Side-chain swaps in a minibinder against S23 ribosomal protein

The target was the S23 ribosomal protein from Teredinibacter turnerae.

Target sequence: MKFKKLDVWKESARLCVEVYKNLGTLRDYGFRDQITRSALSIPSNIAEGEERESLKDSIRFLNIAKGSTAELITQIYIGIEIGYVEQALGKDLLNKATTISHQLGALIRARKKRNTNQS

Starting binder sequence: MRETVARFRRRVEAARRAGDAEALKRIAHEVLAVGQGTPGVDRDSLRYFRQLVRDIDDDDTSIEDLVFMLDVMLTILEAAD

Here is the predicted structure of the unmutated complex.
Amino acid sequence: MKFKKLDVWKESARLCVEVYKNLGTLRDYGFRDQITRSALSIPSNIAEGEERESLKDSIRFLNIAKGSTAELITQIYIGIEIGYVEQALGKDLLNKATTISHQLGALIRARKKRNTNQS
Amino acid sequence: MRETVARFRRRVEAARRAGDAEALKRIAHEVLAVGQGTPGVDRDSLRYFRQLVRDIDDDDTSIEDLVFMLDVMLTILEAAD
């Protein structure tokens, strides 16, 4: 599988596991379900984009993954503020999610350049 | 579900120690099947499980990557209960 070799996929899957392990036992089931869903959506949409034969579809799924990363970042900030996410954990998760967002942006730009460079 | 996941994790560790990639691939198919039969495992999780297991029998996936994939699947499965 092509996506299994992508650094951004591996890091997003690791982040997803960290969110499940650290926040999966929250008693606020609404918040828990939203944040774990956002975290899972990142690697799942990267993988979907890598399985697509069309470069245009690949870019679309990568953009969905990037949107899910922004959603996760927002949820972590809120979680810190309302006391669901411990500050040191929250900072670590935010650093990882921000790095993933930048990596997705770079990948999307590179794929768009390939898509427009038909000879 | 915790007991089921714990049994899977013990089997994964045994297969890892043995360097048995084929056992790890069989376990991955079994975890997918358990997920498909578990009401608490939502559509998005099942889609992701299927993505991880797709073409796994034909793939030259390393022991380390198979164990990583299984850790992801089992973590999600355990949380679904």

All structures and effects on binding described here were predicted by computation, and none was measured.

The first step, D42G, weakened the modelled interaction. D42, in a binder loop, had formed a salt bridge with target R37, and with glycine there the binder could not be placed reliably on the target. Losing the charge and loosening the loop may both have contributed. The starting design remained the parent, the best design so far and the basis for the next swap.

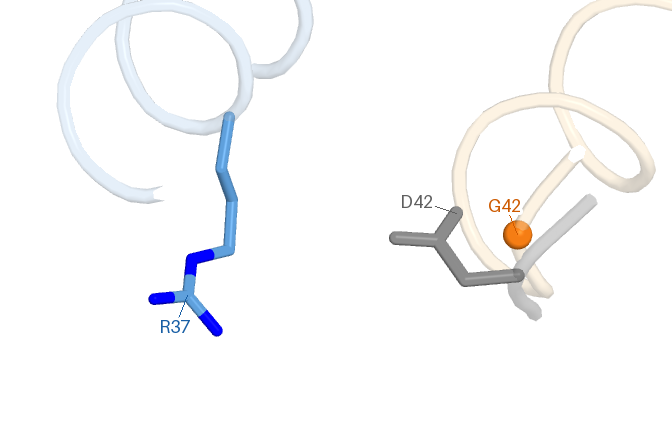
D42G beside target R37, with the old side chain in gray, the new residue in orange and the target in blue. In every panel, a dashed line is a polar contact in that particular model; the description keeps to bonds found in a majority of the models.

R54I also gave a weaker modelled interaction. In the parent, R54 reached from helix 3 to form a salt bridge with target E51. Isoleucine cannot pair with a carboxylate, a likely reason for the loss, although the variant's position on the target was too uncertain to confirm this.

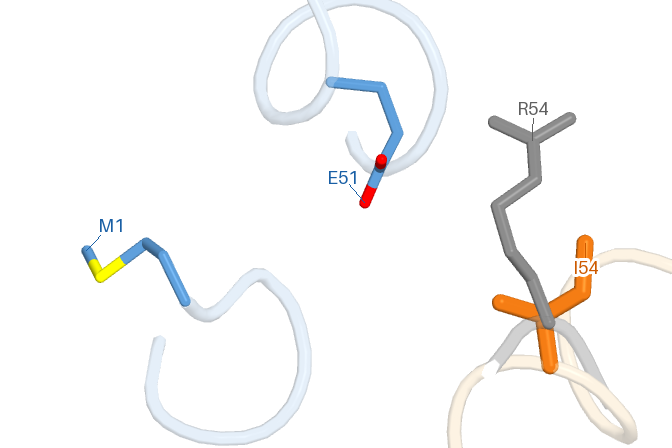
R54I with target M1 and E51.

With V72Y, the modelled interaction became much weaker. V72, on binder helix 4, had rested against target V17. No dependable arrangement of the complex emerged for the variant, but a tyrosine ring was plausibly too large for a spot where two small aliphatic side chains had met.

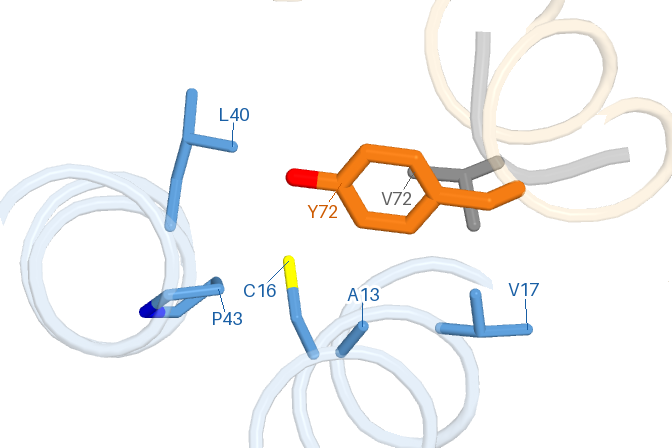
V72Y among target A13, C16, V17, L40 and P43.

D42Y made the modelled interaction weaker and left the binder's placement in doubt. Tyrosine and glycine differ greatly in size and flexibility, yet both fared worse than aspartate at this loop position. The simplest inference was that both lacked the charge to pair with target R37.

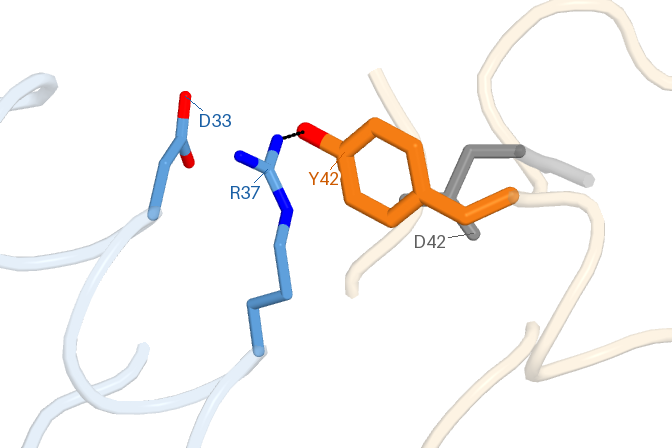
D42Y near target D33 and R37.

L52H weakened the modelled interaction greatly. On binder helix 3, L52 had lain against target W9 while its backbone hydrogen-bonded to target K4. The variant gave no trustworthy structure of the complex, but a polar imidazole was probably a poor substitute for leucine against the tryptophan ring.

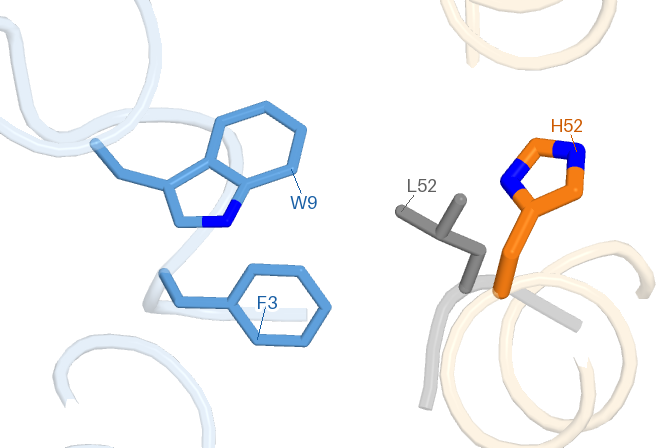
L52H with target F3 and W9.

D55E made the modelled interaction much stronger. The aspartate on binder helix 3 had simply leaned on target M1. Glutamate hydrogen-bonded to the backbone of target F3 and K4, packed against both residues and formed a salt bridge with K4. Its extra methylene apparently gave the carboxylate the reach to engage this N-terminal segment.

Elsewhere, binder L52 gained contact with target F3, and binder Y48 gained a hydrogen bond to target W9. Binder R9 also came close to target K21, a potentially repulsive pairing. The D55E design became the parent.

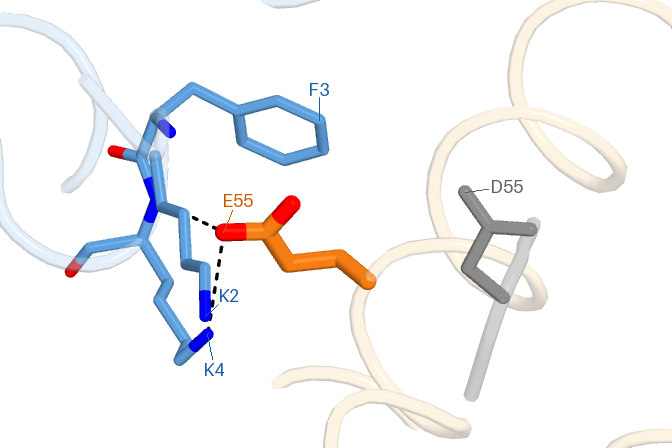
D55E with target K2, F3 and K4, the old binder superimposed on the new pose.

After E55Y, the modelled interaction was much weaker. Tyrosine lay against target W9 and gave up the glutamate's hydrogen bonds, salt bridge and packing at target F3 and K4. The contacts that binder R9, Y48 and L52 had acquired disappeared too. Taken with the aspartate result, this suggested that the position needed both a negative charge and sufficient length. E55 was kept.

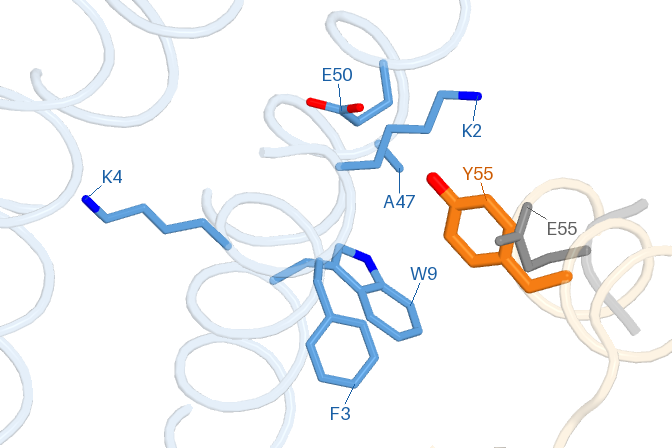
E55Y among target K2, F3, K4, W9, A47 and E50.

F68M led to a weaker modelled interaction. The phenylalanine on binder helix 4 had spanned target W9, A13 and R14, whereas methionine reached only W9. Both side chains are hydrophobic, but the broad, rigid ring seemed to cover this helical surface better than a flexible chain.

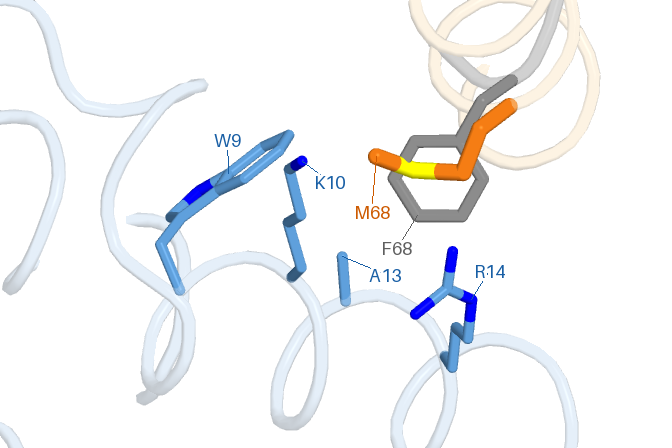
F68M with target W9, K10, A13 and R14.

T75S weakened the modelled interaction sharply. In the parent, T75 on helix 4 touched target V17, Y20 and K21, and serine retained only V17. Serine keeps the hydroxyl of threonine but lacks its methyl group, so the loss pointed to nonpolar packing by that methyl.

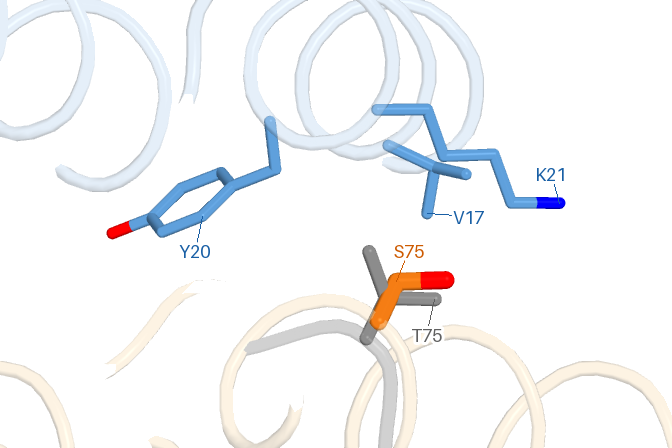
T75S facing target V17, Y20 and K21.

With Y48F, the modelled interaction grew much stronger. The tyrosine on binder helix 3 had packed against target L40, P43 and S44 and hydrogen-bonded to target W9. Phenylalanine preserved that packing and met W9 through nonpolar contact instead. A partly buried hydroxyl can cost more in lost hydration than its hydrogen bond repays, which may have been the case here. Binder R9 also no longer sat near target K21, possibly easing repulsion. The D55E+Y48F design became the parent.

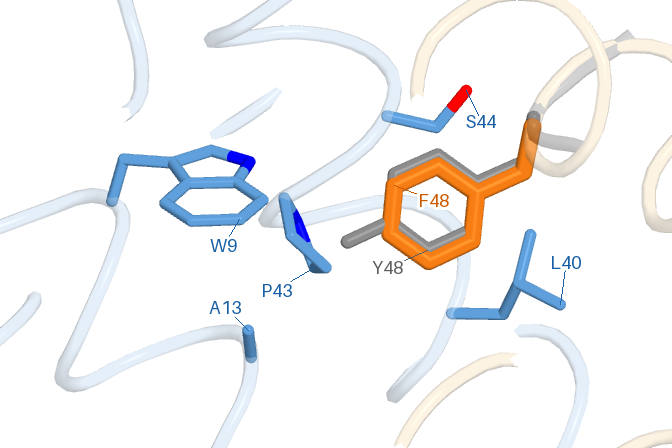
Y48F among target W9, A13, L40, P43 and S44.

Q51R left the modelled interaction weaker. The glutamine on binder helix 3 had touched target F3 and hydrogen-bonded to target E48 and to both the side chain and backbone of target S44. Arginine kept the F3 contact, packed against target A47 and formed salt bridges with target E48 and E51, but abandoned S44.

The effects spread to other binder residues. D44 lost its salt bridge with target R37, and R47 its hydrogen bond to target S44, while E55 lost contact with target K2 and approached the like charge of target E51. The new salt bridges apparently could not repay the disruption of this polar network, and Q51 stayed.

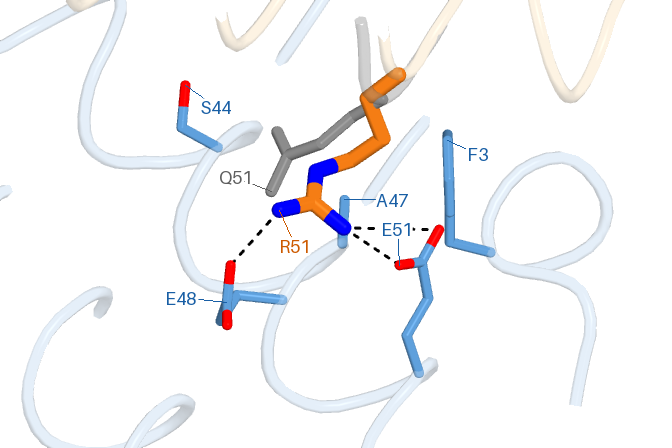
Q51R with target F3, S44, A47, E48 and E51.

T75V left the modelled interaction about the same. In this parent, T75 touched target V17 and K21, and valine contacted both along with target Y20. Valine has nearly the shape of threonine without the hydroxyl, supporting the idea that branched bulk mattered more here than polarity. With no clear gain, the swap was not carried forward.

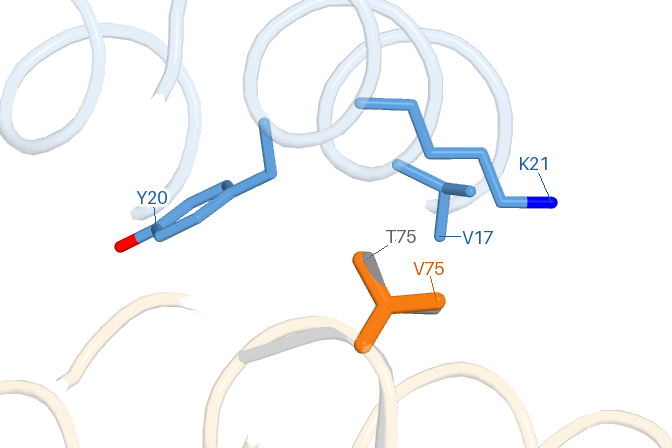
T75V facing target V17, Y20 and K21.

The modelled interaction weakened with T75Q. Glutamine held on to target V17 but lost target K21, and a new contact between binder F68 and target K10 did not compensate. Serine and glutamine both lack the branch near the backbone that threonine and valine share, so that compact shape seemed to be what fitted.

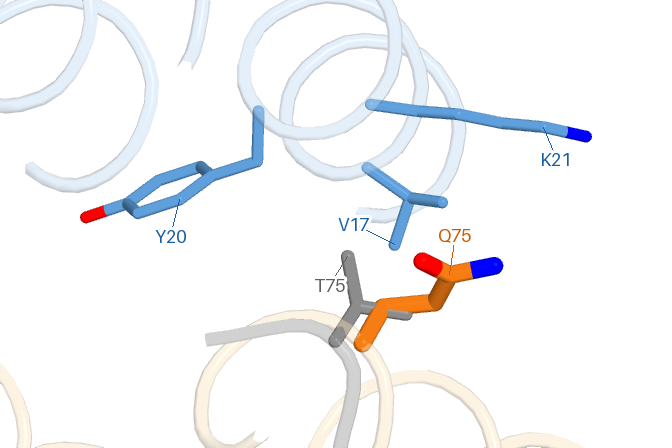
T75Q beside target V17, Y20 and K21.

V72I made no appreciable difference to the modelled interaction. Isoleucine retained target V17 and extended to target W9 and A13. Binder D60 gained a salt bridge with target K2 and binder F68 reached target K10, while binder D65 lost its salt bridge with that lysine. These changes may have offset one another. The site seemed to have room for one more carbon, though not for a tyrosine ring, and the parent kept V72.

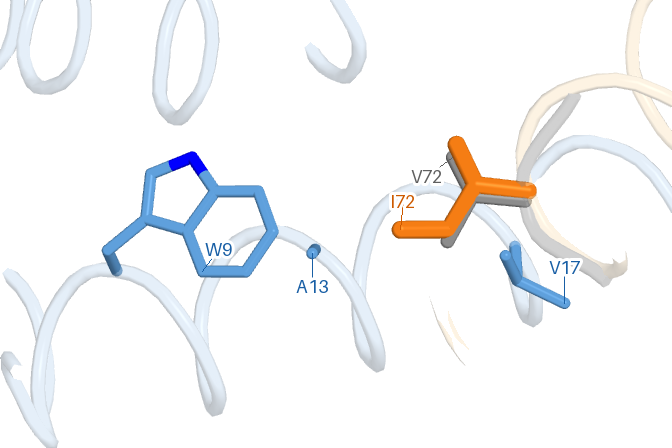
V72I with target W9, A13 and V17.

With S45A, the modelled interaction was essentially unchanged. The serine on binder helix 3 had only grazed target Y20 and L40, and alanine just brushed L40. Neither small side chain appeared to contribute much, and the swap was set aside.

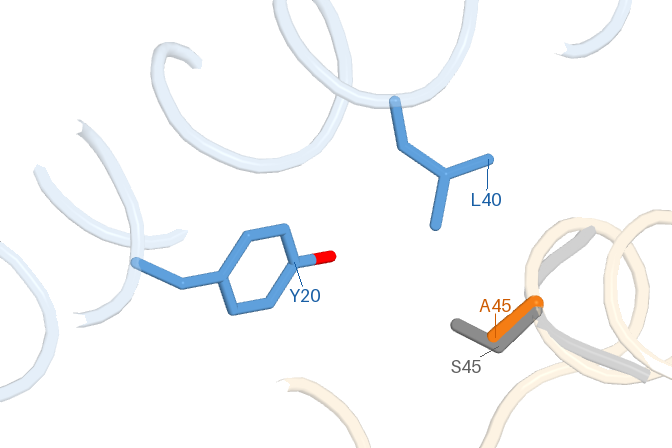
S45A near target Y20 and L40.

A6R likewise left the modelled interaction about where it was. Neither alanine nor arginine at this position on binder helix 1 made a lasting contact with the target. A salt bridge appeared between binder D60 and target K2 without evident benefit, and the parent was retained.

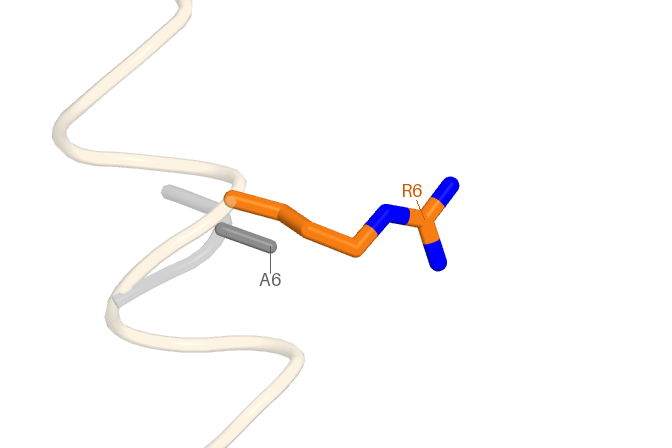
A6R, with no target residue close enough to be drawn.

The best design overall was D55E+Y48F, with a confidently predicted interface and a much stronger modelled interaction than the starting binder.

Final binder sequence: MRETVARFRRRVEAARRAGDAEALKRIAHEVLAVGQGTPGVDRDSLRFFRQLVREIDDDDTSIEDLVFMLDVMLTILEAAD

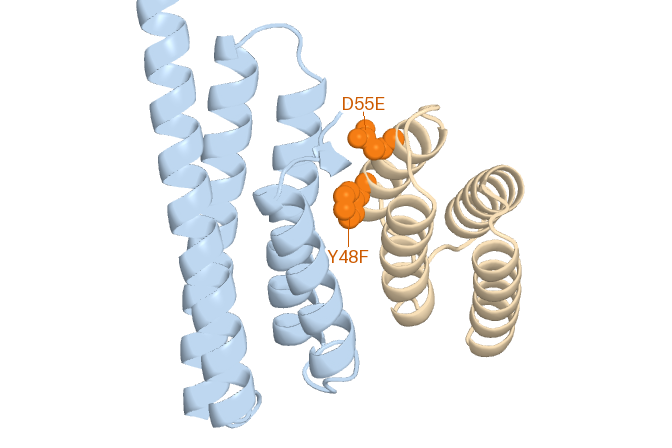
The whole final complex, with the target in pale blue, the binder in pale orange and the swapped side chains F48 and E55 as orange spheres.

Against this target, the predictions favored a hydrophobic core supplied by binder helices 3 and 4. Phenylalanine suited position 48, against target W9, L40, P43 and S44, and position 68, across target W9, A13 and R14. Leucine suited position 52, against target F3 and W9. Near target V17, compact branched residues were preferred: valine or isoleucine at 72, and threonine or valine at 75. Binder M69, I76 and A79 extended this surface but were never varied.

Around the core, the predictions favored polar side chains of matching reach and charge: glutamate at 55 for target F3 and K4, glutamine at 51 for target S44 and E48, and arginine at 54 for target E51. They also favored an acid facing target R37, supplied by binder D42 at the start and binder D44 in the final design. They argued against removing those charges, lengthening Q51 to arginine, placing histidine at 52, methionine at 68 or tyrosine at 48 or 72, and losing the branch at 75.